The target was UPF0147 protein Calag_0242, from Archaea.

Target sequence: MSVQASTEEKLKMAINILTGIINDTAVPRNIRRAAANALTYLRDTKLSAGVKAANAISSLDEISQDPNMPFHARTRIWQVLSMLETIKD

Starting nanobody, numbered sequentially along the chain: QLQLVETGGGLVKPGGSLRLSCVVSGFTFNIGFSAWVRQAPGKELEWVSSIRESTGKTYYEDSVKGRFTISTDNAKNTLYLQMSSLKPEDTAVYYCARIVSIFVIEPYWGQGTQVTVSS

Modelled complex:
Amino acid sequence: MSVQASTEEKLKMAINILTGIINDTAVPRNIRRAAANALTYLRDTKLSAGVKAANAISSLDEISQDPNMPFHARTRIWQVLSMLETIKD
Amino acid sequence: QLQLVETGGGLVKPGGSLRLSCVVSGFTFNIGFSAWVRQAPGKELEWVSSIRESTGKTYYEDSVKGRFTISTDNAKNTLYLQMSSLKPEDTAVYYCARIVSIFVIEPYWGQGTQVTVSS
Repeated sequence: MSVQASTEEKLKMAINILTGIINDTAVPRNIRRAAANALTYLRDTKLSAGVKAANAISSLDEISQDPNMPFHARTRIWQVLSMLETIKD
Repeated sequence: QLQLVETGGGLVKPGGSLRLSCVVSGFTFNIGFSAWVRQAPGKELEWVSSIRESTGKTYYEDSVKGRFTISTDNAKNTLYLQMSSLKPEDTAVYYCARIVSIFVIEPYWGQGTQVTVSS
């Protein structure tokens, strides 16, 4: 199912979702910071798509165990992680 | 089409154990997340545990660590939650939830199974 979206479409979707998290003041600061770090990697024109994805995954996986993550942010982080896992060089 | 059906709930005394099952049909998944989420009466949904399908890495909410174990059996398309040392505060409807791909904006939900921990 996921193999039909282009790498560019996946990156755009991930960026949109992360931007929503960053702007959501109901989300704790440490979680918004991890989303912002991930977004920085996804927008880095010096990185290949696979490296963008790997670095963003690392940032987001660190906070995946945080019990204080609001449920709506958690499902969005899961969506982004699932999406980024399919991006390869 | 993806369908999720939870079973295994019931009434149990404090200190008891239950094993929840969620039978998943439609897709075979190695790239998403599967999770257990619960809702106690009058409270918001609370994430309990999740498993990252591609790696098998498990995640637990602090209050259930050491008591609950999430696992999958891909041959049976089933997600499990083994619950031990149950407490009255674990009383809730438990839902199976699945994030399956970049095309799914919201999680797919089961219908829920009631767990009641009471003397």

All structures and outcomes described here were computed, by comparing predicted interfaces, and none was measured.

## Design 1: position 104

Changing valine 104 to glycine in the binder's CDR3 left the prediction level, so the starting design remained the parent. The valine had only grazed target Gln79, and glycine only grazed target Met83, suggesting that this side chain contributed little.

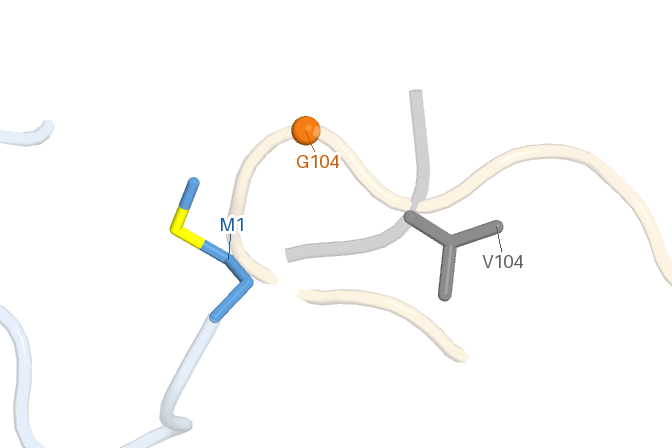
Valine 104 to glycine, with the old side chain in gray, the new in orange and target Met1 in blue. These views use one predicted model apiece and draw its polar contacts as dashes; only those that persist from model to model count as bonds in the text.

## Design 2: positions 32 and 105

Glycine 32 to tyrosine in CDR1, together with isoleucine 105 to proline in CDR3, came out ahead in the prediction and became the parent. Where glycine had hardly reached target Ser82, the tyrosine lay against Ser82 and Thr86 on a target helix. Position 105 stayed peripheral, though this design alone could not separate the edits.

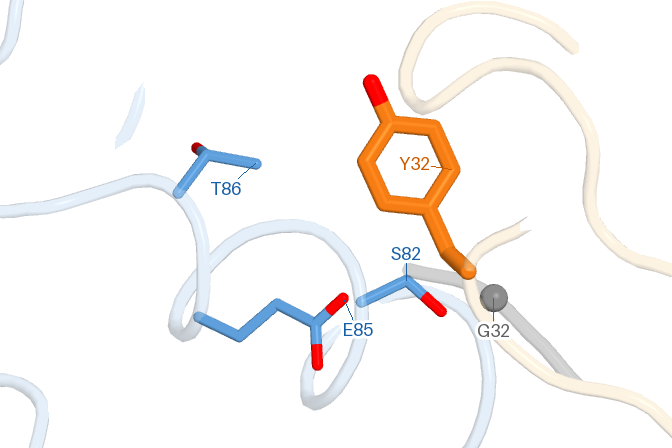
Glycine 32 to tyrosine, with target Ser82, Glu85 and Thr86.

## Design 3: position 105

Reverting proline 105 to isoleucine made no clear difference, and the parent kept proline. Isoleucine rested against target Arg76, while binder Ile102 lost contact with target Ser82. Since proline was dispensable, the earlier gain probably came from Tyr32 covering surface that glycine could not.

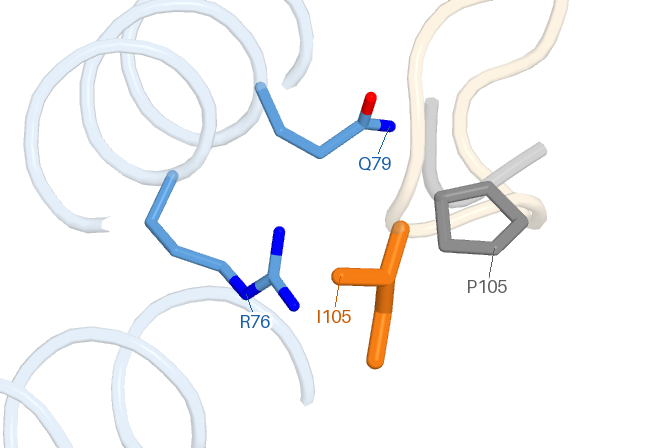
Proline 105 to isoleucine, with target Arg76 and Gln79.

## Design 4: position 33

Phenylalanine 33 to tryptophan in CDR1 came out even with the parent and was dropped. Both rings met target Trp78. The larger one also reached target Leu81, but binder Tyr32 lost target Thr86, possibly offsetting that contact.

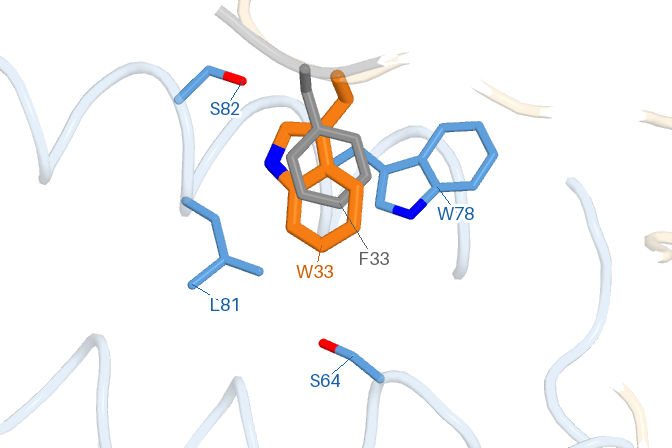
Phenylalanine 33 to tryptophan, with target Ser64, Trp78, Leu81 and Ser82.

## Design 5: position 59

With tyrosine 59 to threonine in CDR2, the prediction held steady and the parent stood. Tyrosine had hydrogen-bonded to target Asp61 and lain along Ser64 and Gln65. Threonine kept only the Gln65 contact, so the bond appeared dispensable.

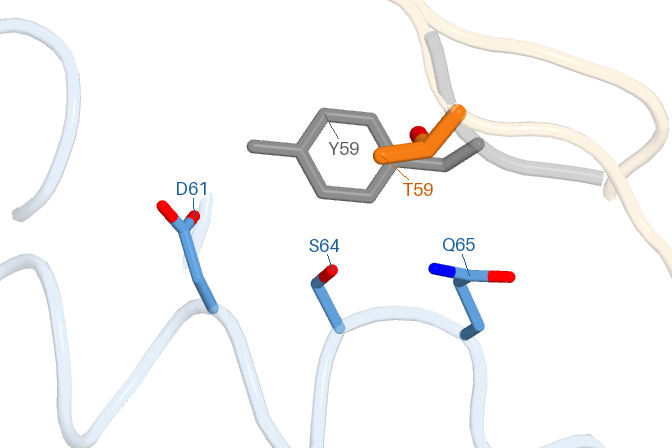
Tyrosine 59 to threonine, with target Asp61, Ser64 and Gln65.

## Design 6: position 54

Serine 54 to isoleucine in CDR2 came out ahead and was carried forward. Isoleucine gave up serine's hydrogen bond to target Glu85 and leaned against that residue instead, while binder Thr55 took over the bonding. In the framework, Leu45 gained contact with target Phe71, and the Tyr60 backbone bonded to target Gln65. The benefit may have come from a closer overall fit.

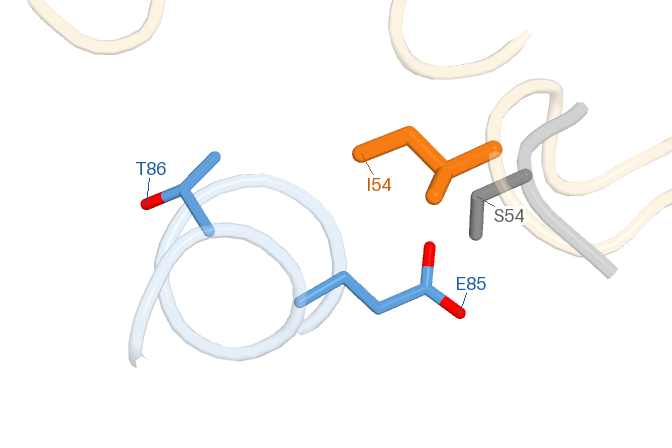
Serine 54 to isoleucine, with target Glu85 and Thr86.

## Design 7: position 103

Phenylalanine 103 to tyrosine in CDR3 tied with the parent and was not kept. Phenylalanine had rested along target Val3, Gln4 and Ala5. Tyrosine retained only Ala5 but hydrogen-bonded to its backbone, apparently an even trade.

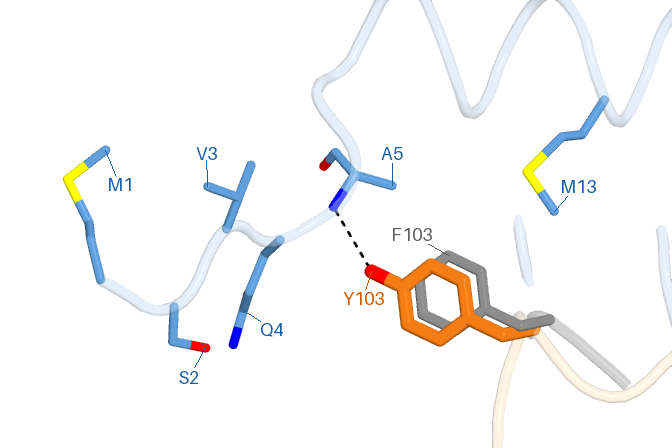
Phenylalanine 103 to tyrosine, with target Met1 through Ala5 and Met13.

## Design 8: position 55

The CDR2 edit threonine 55 to serine moved the design ahead in the prediction, making it the new parent. Serine preserved the side-chain hydrogen bond to target Glu85 and added one through its backbone, while binder Ile54 reached target Thr86. Removing a methyl group may have let the loop settle closer to the helix.

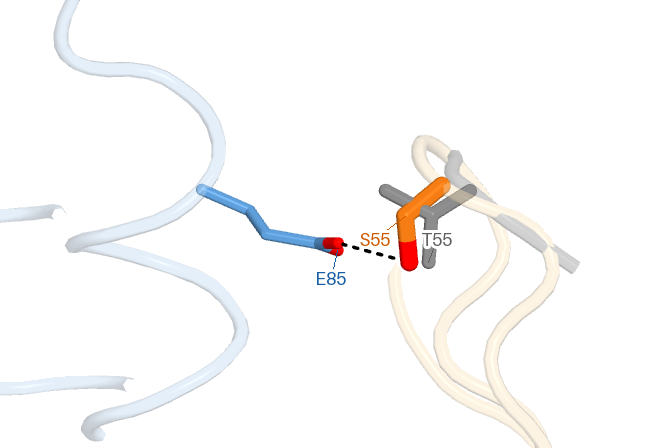
Threonine 55 to serine, with target Glu85.

## Design 9: position 104

On this parent, valine 104 to glycine came out level, and valine stayed. It had no consistent target contact, whereas glycine made a backbone hydrogen bond to target Gln79. Added loop flexibility may have cancelled any benefit.

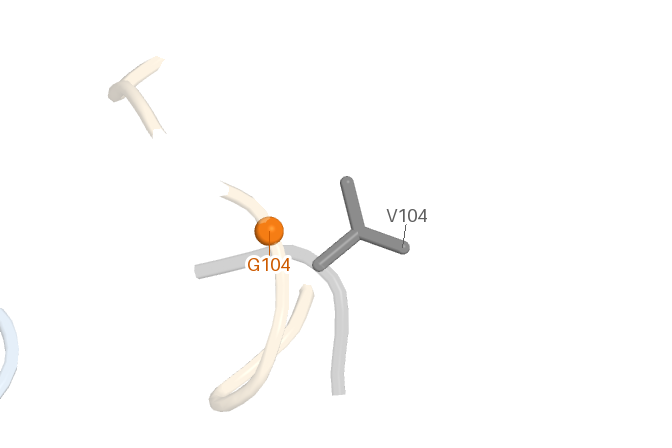
Valine 104 to glycine, with no target residue near enough to draw.

## Design 10: position 54

Returning isoleucine 54 to serine put the design behind in the prediction, so isoleucine was retained. Serine still touched target Glu85 but no longer Thr86, and binder Lys57 lost its salt bridge to target Asp61. The larger, branched side chain seemed to cover this stretch of helix better.

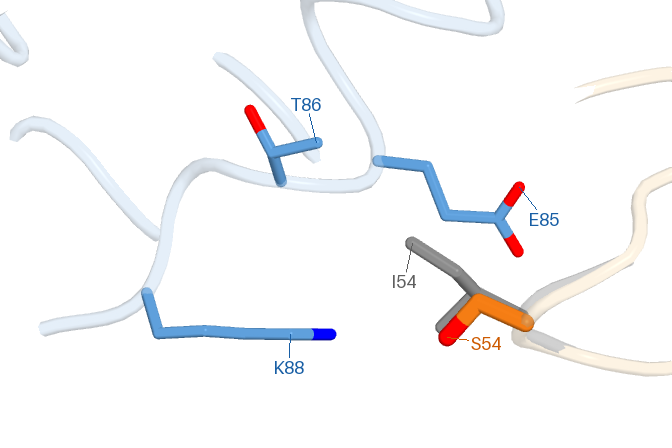
Isoleucine 54 to serine, with target Glu85, Thr86 and Lys88.

## Design 11: positions 54 and 105

Pairing isoleucine 54 to serine with proline 105 to isoleucine came out behind, and neither edit was kept. Position 54 again lost target Thr86, while position 105 still only brushed target Gln79. New backbone hydrogen bonds from binder Ser101, Ile102 and Val104 to that glutamine did not compensate. The outcome resembled that of the serine edit alone.

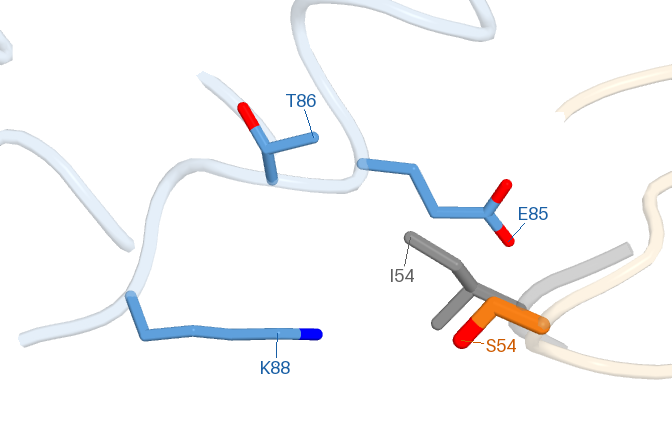
Isoleucine 54 to serine in the paired design, with target Glu85, Thr86 and Lys88.

## Design 12: positions 33 and 54

Phenylalanine 33 to alanine with isoleucine 54 to leucine came out far behind and was discarded. Alanine still touched target Trp78, and leucine kept target Glu85 and Thr86, but binder Tyr32 lost target Ser82 and binder Trp47 lost target Gln65. Removing the ring beside Trp78 was a plausible cause, although neither edit was tested alone.

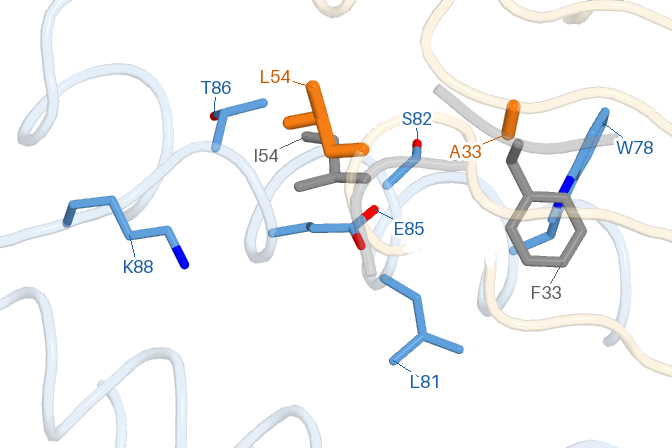
Phenylalanine 33 to alanine and isoleucine 54 to leucine, with target Trp78, Ser82, Glu85 and Thr86.

## Design 13: position 55

Serine 55 to phenylalanine fell behind the parent, which kept serine. The ring lay against target Glu85, but the side-chain and backbone hydrogen bonds disappeared. That carboxylate was probably better served by a small donor than by nonpolar bulk.

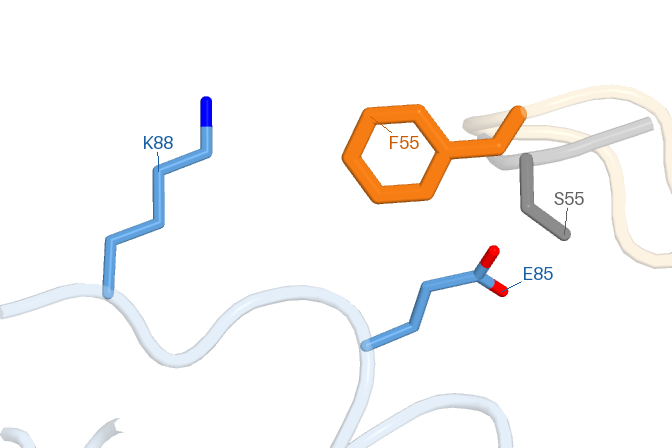
Serine 55 to phenylalanine, with target Glu85 and Lys88.

## Design 14: positions 33 and 54

Combining phenylalanine 33 to glutamate with isoleucine 54 to lysine left the design far behind in the prediction, and the parent stood. Glutamate placed a charge against target Trp78, lysine only skimmed target Glu85 and Lys88, and binder Ser55 lost its bonds to Glu85. Charges seemed poor substitutes for the nonpolar pair, though their separate effects were unresolved.

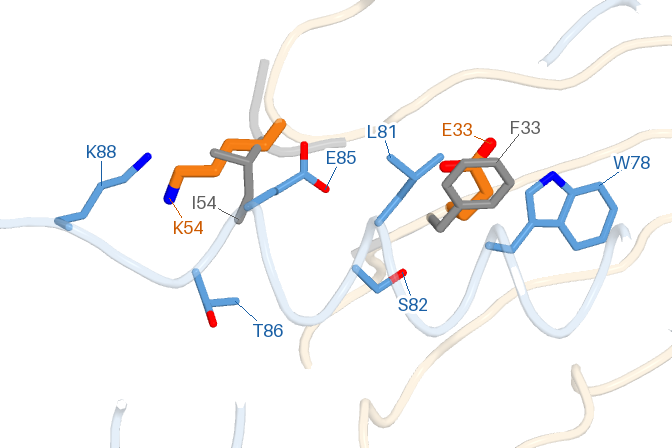
Phenylalanine 33 to glutamate and isoleucine 54 to lysine, with target Trp78, Glu85, Thr86 and Lys88.

## Design 15: position 99

In CDR3, isoleucine 99 to glutamine came out behind and was dropped. Isoleucine had nestled against target Trp78 and Gln79, whereas glutamine hydrogen-bonded to target Ser82. The new bond apparently did not repay the lost nonpolar contact, even with further CDR3 backbone bonds to Gln79.

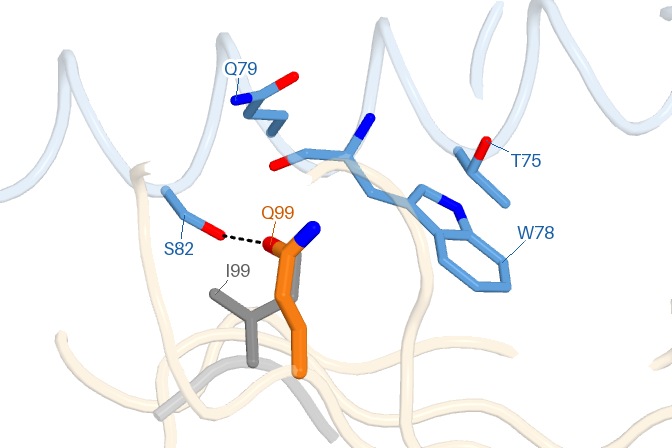
Isoleucine 99 to glutamine, with target Thr75, Trp78, Gln79 and Ser82.

## Design 16: position 52

Arginine 52 to aspartate in CDR2 came out far behind in the prediction, so arginine stayed. It had formed salt bridges with target Asp61 and Glu85 and touched Leu81. Aspartate lost these and put a negative charge near Glu85, while binder Ser55 lost its hydrogen bonds and binder Ile54 lost target Thr86. Repulsion probably unsettled the neighboring loop residues too.

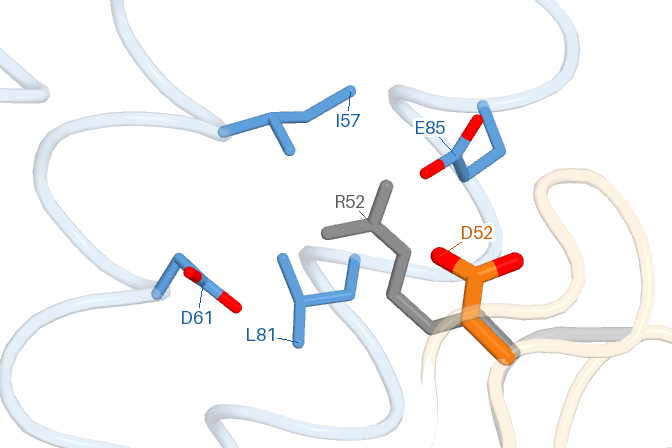
Arginine 52 to aspartate, with target Ile57, Asp61, Leu81 and Glu85.

## The resulting nanobody

Design 8 was the best overall and came out far ahead of the start, with a confidently predicted interface. It carried glycine 32 to tyrosine, serine 54 to isoleucine, threonine 55 to serine and isoleucine 105 to proline.

Final sequence: QLQLVETGGGLVKPGGSLRLSCVVSGFTFNIYFSAWVRQAPGKELEWVSSIREISGKTYYEDSVKGRFTISTDNAKNTLYLQMSSLKPEDTAVYYCARIVSIFVPEPYWGQGTQVTVSS

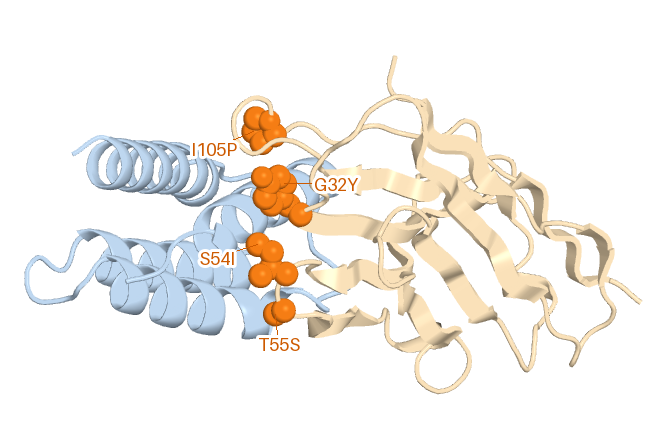
The final complex, with the target in pale blue, the binder in pale orange and side chains that differ from the start as orange spheres.

## What the predictions favored

At the target's acidic patch of Asp61 and Glu85, the predictions favored a positive arginine at binder position 52, a branched nonpolar isoleucine at 54 and a small hydrogen-bonding serine at 55. Along the helix bearing Glu85, they favored binder Tyr32 over target Ser82 and Thr86, and nonpolar cover for target Trp78 from binder Ile99 and probably an aromatic ring at 33. Framework Val37, Leu45 and Trp109 surrounded target Phe71, but were never edited.

Binder positions 59, 103, 104 and 105 tolerated the substitutions tried, and extra hydrogen bonds from CDR3 brought no evident gain. The predictions argued against a negative charge at 52, a return to serine at 54, a bulky ring at 55, a polar amide at 99, and replacing Phe33 and Ile54 together with alanine and leucine or with charged residues.